The target is Ribonuclease P protein component 4 from Thermoprotei.

Target sequence: MVHLYKQALSRLRKGEKDLARRYIEIIIDISRRTRVKPPRYIKRGFCKKCHIPLIPGLTARVRIQSEGKGSRVVVTCLECGWIKRYMIKARRQES

Starting minibinder sequence: MDAYDILMIAFARWQEDGGKKSFADVLEEVIEEQDDLSEKERKALKKTAKKAKKKDAKDPEEVAELIFDLIEEIVDLLQ

A model of the two together, with the target as the first chain:
């Protein structure tokens, strides 16, 4: 799966977005057929809706919002508008 | 949290800061703030931060190109 993900990145780097998505879709199909999940660093690295690799400043917008005890990360796919949100642990309370 | 999340956070923080610190410096700070990274992930991220220091990327376009290089290195180091 790493090789396919790197091919997707290479295609995206050249502006070949449709080919980049196809490599991601191959990863997803292999994962389904073999029941082997992609590593988290690959799984979190593509849009779940349109399958574009999420590159901050190019295909993804990343914002950090304060949420009282910690922060929320908001990732927006600029290609299709899909939004992912997750929390950053509040480190001030672990001491 | 994983290595990809750390890169996303570093970019967002760097961009919000308006370029007062280099992306590499922000990345190092984010890596040090996380104590729930595996040793393998922490080592991989530190190596990519060292690579980022050599590039001296200063604007969002240069940082985006750098991030391609960093992601490729991370996936190689973690596989």
């Amino acid at each position: 799966m790493v090789h396919l993900y790197k091919q997707a990145l290479s295609r995206l780097r050249k502006g070949e977005k449709d080919l980049a998505r196809r490599y991601i879709e191959i990863i997803i199909d292999i994962s389904r057929r073999t029941r082997v999940k992609p590593p988290r660093y690959i799984k979190r690295g593509f849009c779940k809706k349109c399958h574009i690799p999420l590159i901050p400043g190019l295909t993804a917008r990343v914002r950090i919002q304060s949420e009282g005890k910690g922060s929320r990360v908001v990732v927006t796919c600029l290609e299709c508008g899909w939004i992912k949100r997750y929390m950053i642990k509040a480190r001030r309370q672990e001491s | 949290m994983d290595a990809y999340d750390i890169l996303m956070i570093a970019f967002a923080r760097w961009q919000e800061d308006g370029g007062k610190k280099s992306f590499a410096d922000v990345l190092e700070e984010v890596i040090e703030e996380q104590d729930d990274l595996s040793e393998k992930e922490r080592k991989a991220l530190k190596k990519t931060a060292k690579k980022a220091k050599k590039k001296d990327a200063k604007d969002p376009e240069e940082v985006a190109e750098l991030i391609f290089d960093l992601i490729e290195e991370i996936v190689d180091l973690l596989q």

All structures and binding effects described here are computed predictions, not measurements.

## Round 1

V26T+E33N+E65D is predicted to strengthen binding and is carried forward. The shorter D65 keeps the salt bridge and backbone hydrogen bond that glutamate makes with target R13. N33 rests against target R91, which E33 only grazes, while position 26 has no lasting contact in either form. The binder's own R13 also reaches target I64, and its A64 meets target G57. The added packing may explain the gain, but no single mutation can be credited.

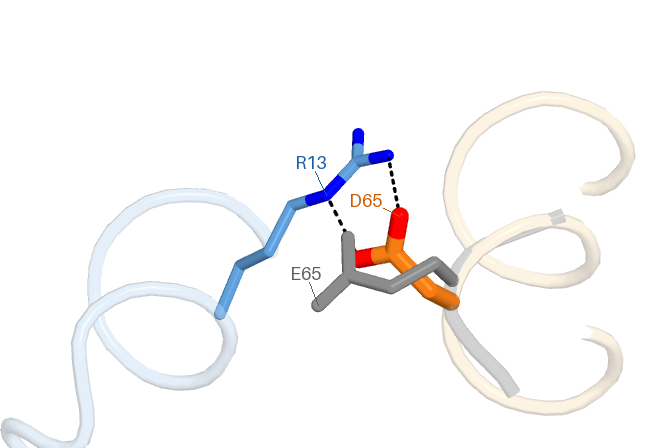
Binder mutation E65D beside target R13, with the old side chain gray, the new one orange and the target residue blue. Dashes in these pictures mark polar contacts in a single prediction; the description keeps to bonds found in a majority of the models.

## Round 2

R13W+F68I+I71L leaves predicted binding about the same, so the round 1 design stays. W13 adds target R91 to the existing contact with target I64. The smaller I68 keeps target R13 and I55 but gives up L9, L12 and L58, and L71 sits more loosely against target L9. A gain on binder helix 1 may offset losses on helix 4.

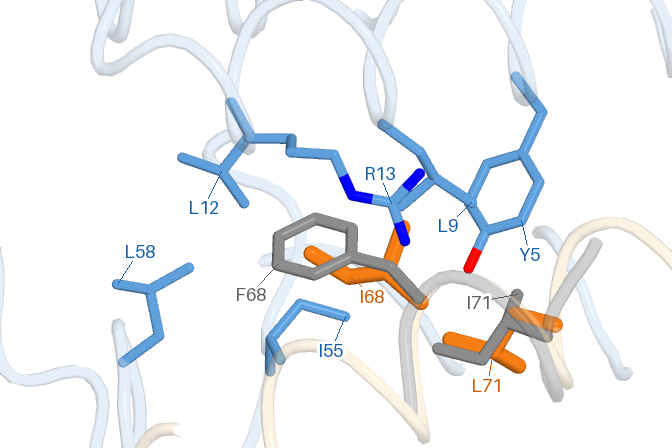
Binder mutations F68I+I71L with target Y5, L9, L12, R13, I55 and L58.

## Round 3

A12G+D69E+I71Y is predicted to weaken binding greatly and is discarded. Glycine removes the methyl group that fits against target V62 and I64, and it generally destabilizes helices. The bulkier Y71 lies against target I55 instead of L9. Since E69 preserves the salt bridge to target R13, disturbed hydrophobic packing seems the likelier cause.

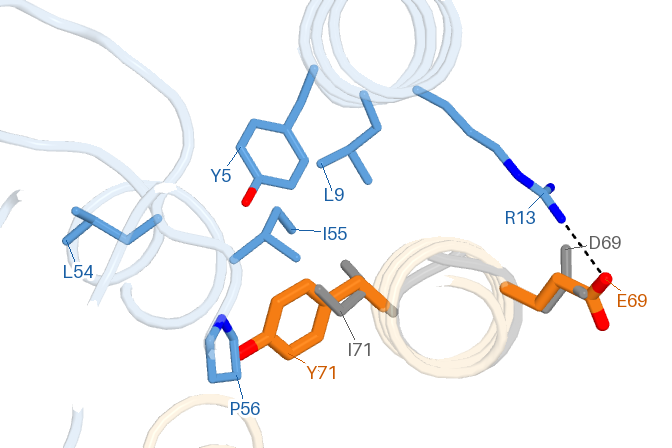
Binder mutations I71Y+D69E with target Y5, L9, R13 and I55.

## Round 4

With Y4H+I9V+R13W, predicted binding strengthens, making this the best design so far. H4 keeps the hydrogen bond to the backbone of target L54 and now packs against that residue, though the bond to target G45 is lost. V9 touches target I64 as well as V73 and I88. W13 spreads across target I64, I88 and R91, and binder D5 and D17 gain salt bridges to target K84 and R91, respectively. A broad, neutral ring plausibly suits this hydrophobic and basic patch better than arginine does.

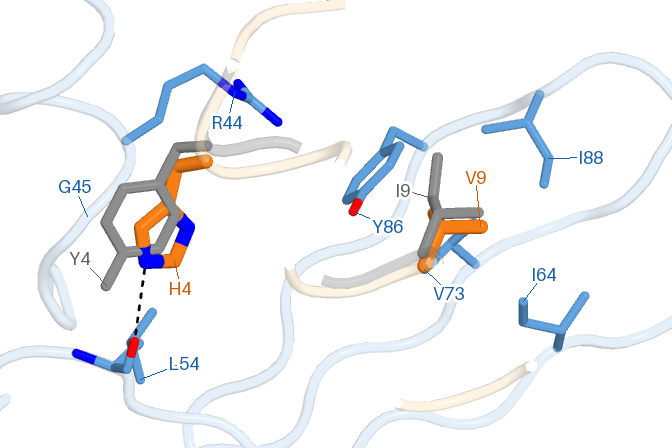
Binder mutations Y4H+I9V with target G45, L54, I64, V73 and I88.

## Round 5

K21E+F68I+V75I is predicted to weaken binding, and the round 4 design stands. E21 removes a positive charge near target R91 but forms no steady contact, and I75 keeps valine's partners. I68 loses target L12 and L58. That loss may contribute, although round 2 includes the same mutation without a net penalty.

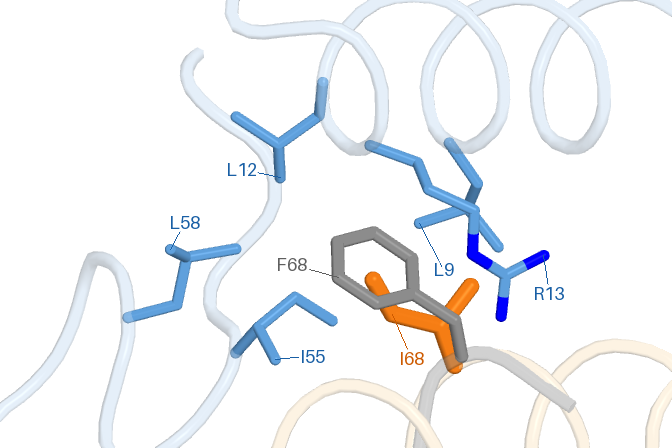
Binder mutation F68I among target L9, L12, R13, I55 and L58.

## Round 6

W13R+K21M+N33R weakens predicted binding and is dropped. Arginine at binder position 13 retains only target I64, while R33 loses asparagine's hydrogen bonds to the backbone of target K89 and A90. Salt bridges from binder D17 and D35 also disappear. Although M21 removes a charge, the new arginines probably suit this basic target loop poorly.

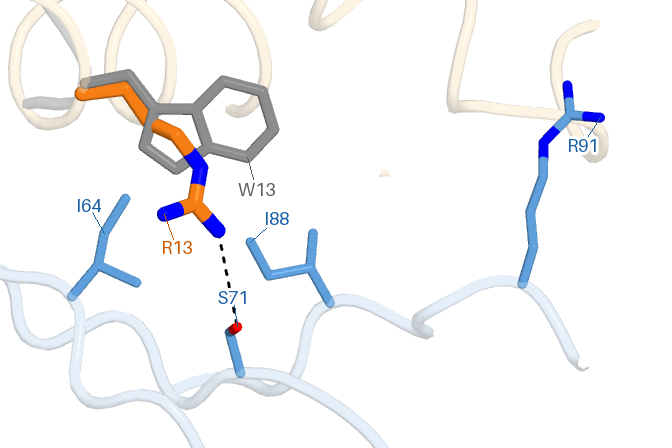
Binder mutation W13R with target I64, S71, I88 and R91.

## Round 7

H4Y+D35Y+I71W is predicted to weaken binding sharply and is set aside. Y35 forfeits the salt bridge to target K89, and Y4 still hydrogen-bonds to target L54 but no longer packs against it. W71 adds a hydrogen bond to target Y5 and contact with target Y41. Even so, both aromatic replacements at 71 belong to much poorer designs, which may indicate limited room.

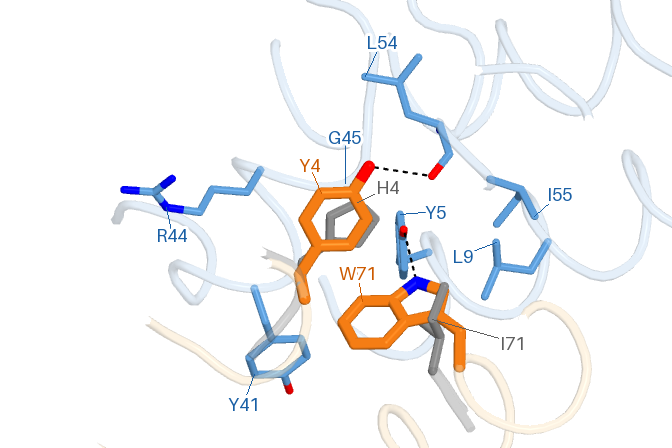
Binder mutations H4Y+I71W with target Y5, L9, Y41, R44, G45 and L54.

## Round 8

For M8L+E72D+Q79N, the prediction is weaker binding, so none is kept. L8 trades target L54 for target V75, and binder W13 loses target I88. D72 gains a salt bridge to target K6, and N79 stays against target V2. Branched leucine may fit this hydrophobic site less well than flexible methionine.

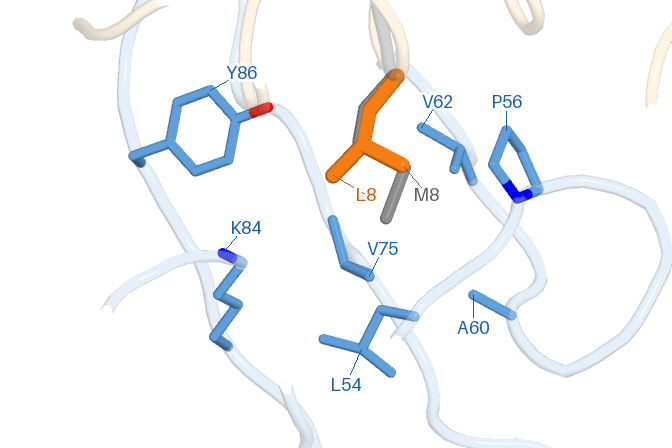
Binder mutation M8L with target L54, P56, V62 and V75.

## Round 9

M8Y+F68D+V75W is predicted to weaken binding severely and is rejected. The binder cannot be placed reliably on the target, so there are no new contacts to interpret. Binder M8, F68 and V75 all occupy largely hydrophobic sites, where added bulk or a buried charge could disrupt the fit.

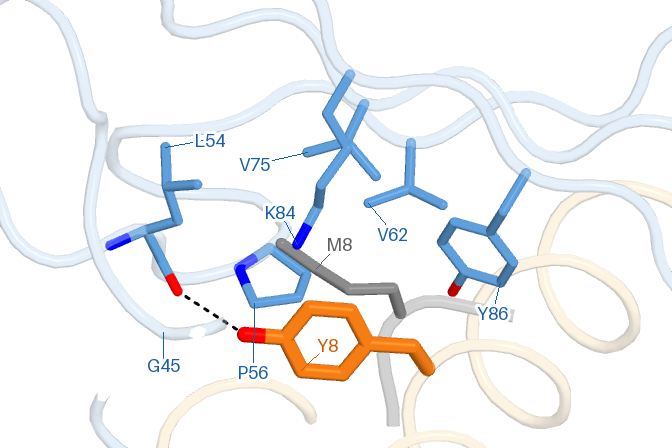
Binder mutation M8Y with target L54, P56, V62 and Y86.

## Round 10

M8L+D65Q+D76Y lowers predicted binding strength and is not retained. L8 again exchanges target L54 for target V75. Neutral Q65 loses the salt bridge and backbone hydrogen bond to target R13, and Y76 loses the salt bridge to target K6. Poorer charge pairing along binder helix 4 probably adds to any cost at position 8.

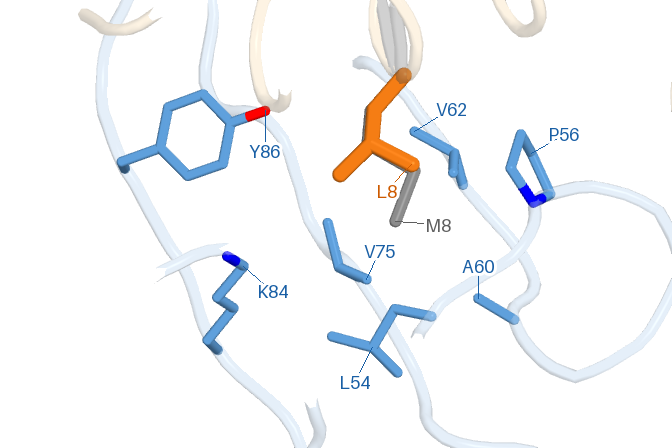
Binder mutation M8L among target L54, P56, A60, V62 and V75.

## Round 11

V9I+W13Y+F68I has little net effect on predicted binding, and the best design so far is unchanged. I9 loses target V73, Y13 keeps target I64 and R91 but not I88, and I68 holds only target R13 and I55. Small gains elsewhere do not clearly explain why these losses are tolerated. Retaining aromatic character at 13 and hydrophobic character at 9 and 68 may be enough here.

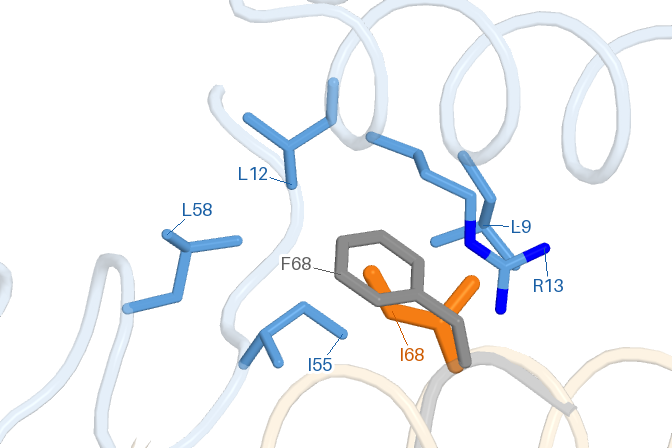
Binder mutation F68I with target L9, L12, R13, I55 and L58.

## Round 12

H4Y+W13R+D65E, which restores starting residues, is predicted to weaken binding and is discarded. E65 makes the same contacts as aspartate. Y4 gains target Y5 and Y41 but stops packing against target L54. Binder R13 loses target I88 and brings a positive charge close to target R91. Together with round 6, this suggests that arginine is a liability at this position.

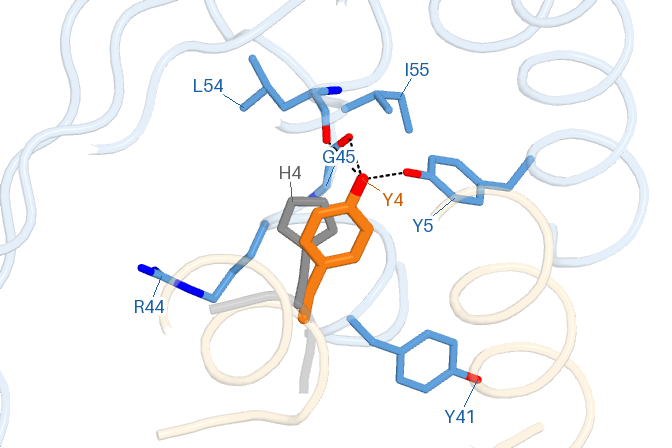
Binder mutation H4Y with target Y5, Y41, G45 and L54.

## Round 13

With D2E+F11N+E29L, predicted binding becomes much weaker, and the set is dropped. The longer E2 moves its salt bridge from target R44 to R40 and loses the hydrogen bond to the backbone of target Y41. Small, polar N11 keeps target P56 but not G57, and L29 cannot pair with target R91. Any of these losses could matter.

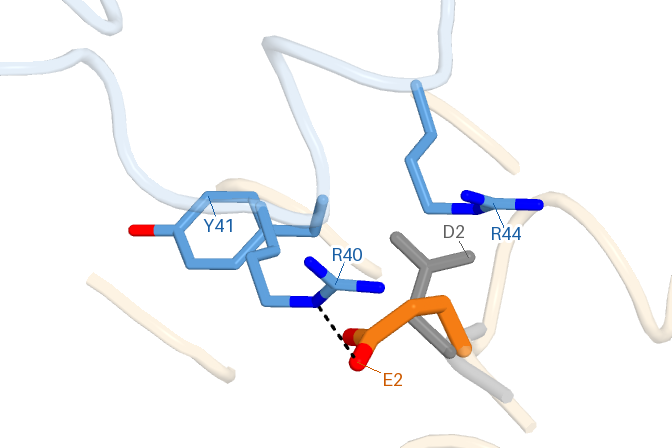
Binder mutation D2E with target R40, Y41 and R44.

## Round 14

M8H+A12G+D76L is predicted to weaken binding and goes no further. H8 hydrogen-bonds to the backbone of target L54, but binder H4 loses its own bond there, so one interaction merely replaces another. G12 again only brushes target V62 and I64, and L76 gives up the salt bridge to target K6. These losses likely outweigh the rearranged hydrogen bonds.

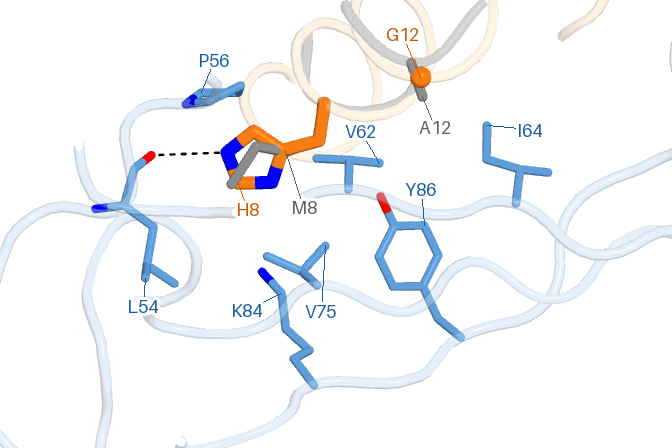
Binder mutations M8H+A12G with target L54, P56, V62, I64 and V75.

## Round 15

D2K+D17E+D69W brings a large drop in predicted binding and is rejected. Each mutation removes a salt bridge, to target R44, R91 and R13, respectively. K2 reverses the charge facing a basic patch, and W69 has no charge to offer. E17 remains acidic yet loses its partner, suggesting that geometry matters alongside charge.

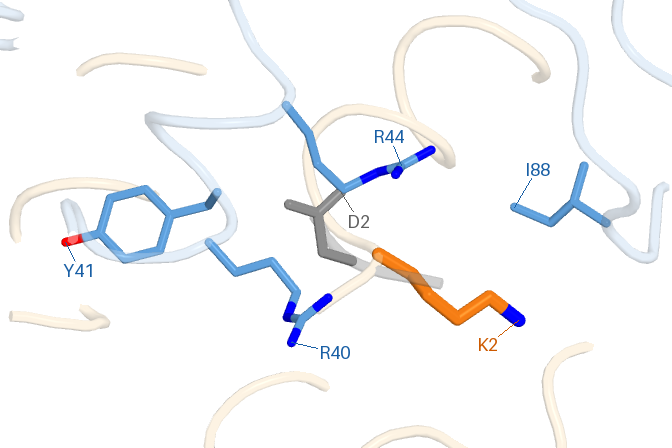
Binder mutation D2K with target R40, Y41, R44 and I88.

## Round 16

M8F+E16W+I67M is predicted to weaken binding markedly and is not adopted. The mutated residues' own contacts do not explain this: F8 keeps methionine's partners and adds target V75, W16 settles against target I64, and M67 stays on target P56. Binder H4, however, loses both its packing and its hydrogen bond with target L54, perhaps displaced by the rigid ring one helical turn away.

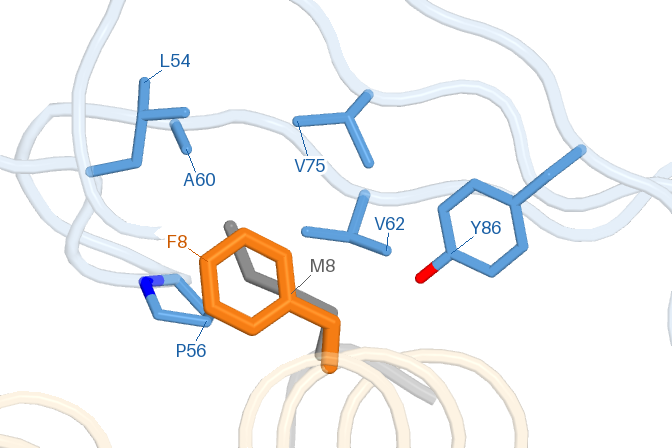
Binder mutation M8F with target L54, P56, V62 and V75.

## Round 17

For A64F+L78T+Q79I, predicted binding is far weaker, so the round 4 design remains. T78 and I79 keep target Y41 and V2, respectively. F64 presses against target G57 in a loop that alanine only skims. Farther away, binder D5, V9 and W13 lose packing with target R44, V73 and I64, respectively, suggesting that the ring may push the binder out of position.

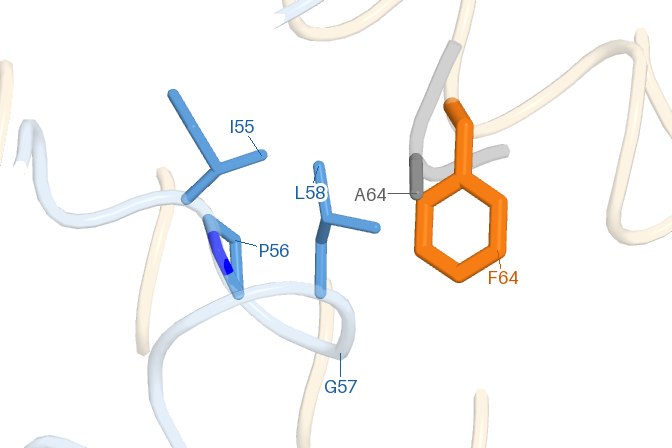
Binder mutation A64F with target I55, P56, G57 and L58.

## Round 18

A12N+D65Q+F68D is predicted to weaken binding greatly and is discarded. D68 forms a salt bridge with target R13 as Q65 loses one, but it abandons target L9, L12, I55 and L58. N12 adds a hydrogen bond to the backbone of target V62, while neighboring binder W13 loses target I64 and I88. The new polar contacts apparently cannot replace the hydrophobic packing.

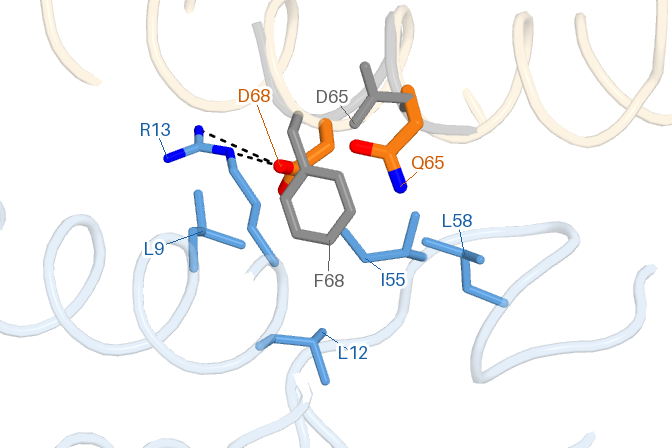
Binder mutations F68D+D65Q with target L9, L12, R13, I55 and L58.

## What the predictions favor

The best design overall comes from round 4. It carries Y4H+I9V+R13W+V26T+E33N+E65D and is predicted to bind much more strongly than the start, with a confidently modelled interface.

Final sequence: MDAHDILMVAFAWWQEDGGKKSFADTLEEVIENQDDLSEKERKALKKTAKKAKKKDAKDPEEVADLIFDLIEEIVDLLQ

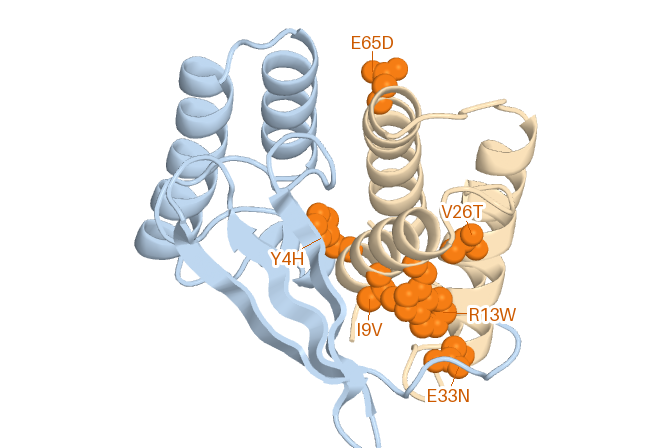
The final complex, with the target pale blue, the binder pale orange and side chains that differ from the start as orange spheres.

Because the mutations come in groups, preferences at individual positions are inferences. On binder helix 1, the predictions favor compact H4 against target L54, flexible M8 across target L54, P56 and V62, and F11 over target P56 and G57. They also favor a branched hydrophobic residue at 9, alanine at 12 and an aromatic ring at 13, all around target I64. On helix 4, position 68 should stay hydrophobic, with phenylalanine giving the broadest coverage and isoleucine sometimes tolerated. Medium aliphatic side chains suit binder positions 67, 71 and 75, and a small one suits 64.

Around this core, the predictions favor acidic residues facing the target's positive charges. Binder D2 and D5 pair with target R44, D17 and E29 with target R91, D35 with target K89, D65 and D69 with target R13, and D76 with target K6. They disfavor removing these charges, placing a positive charge at binder positions 2, 13 or 33, putting glycine at 12 or aspartate at 68, and introducing aromatic rings at 8, 64 or 71.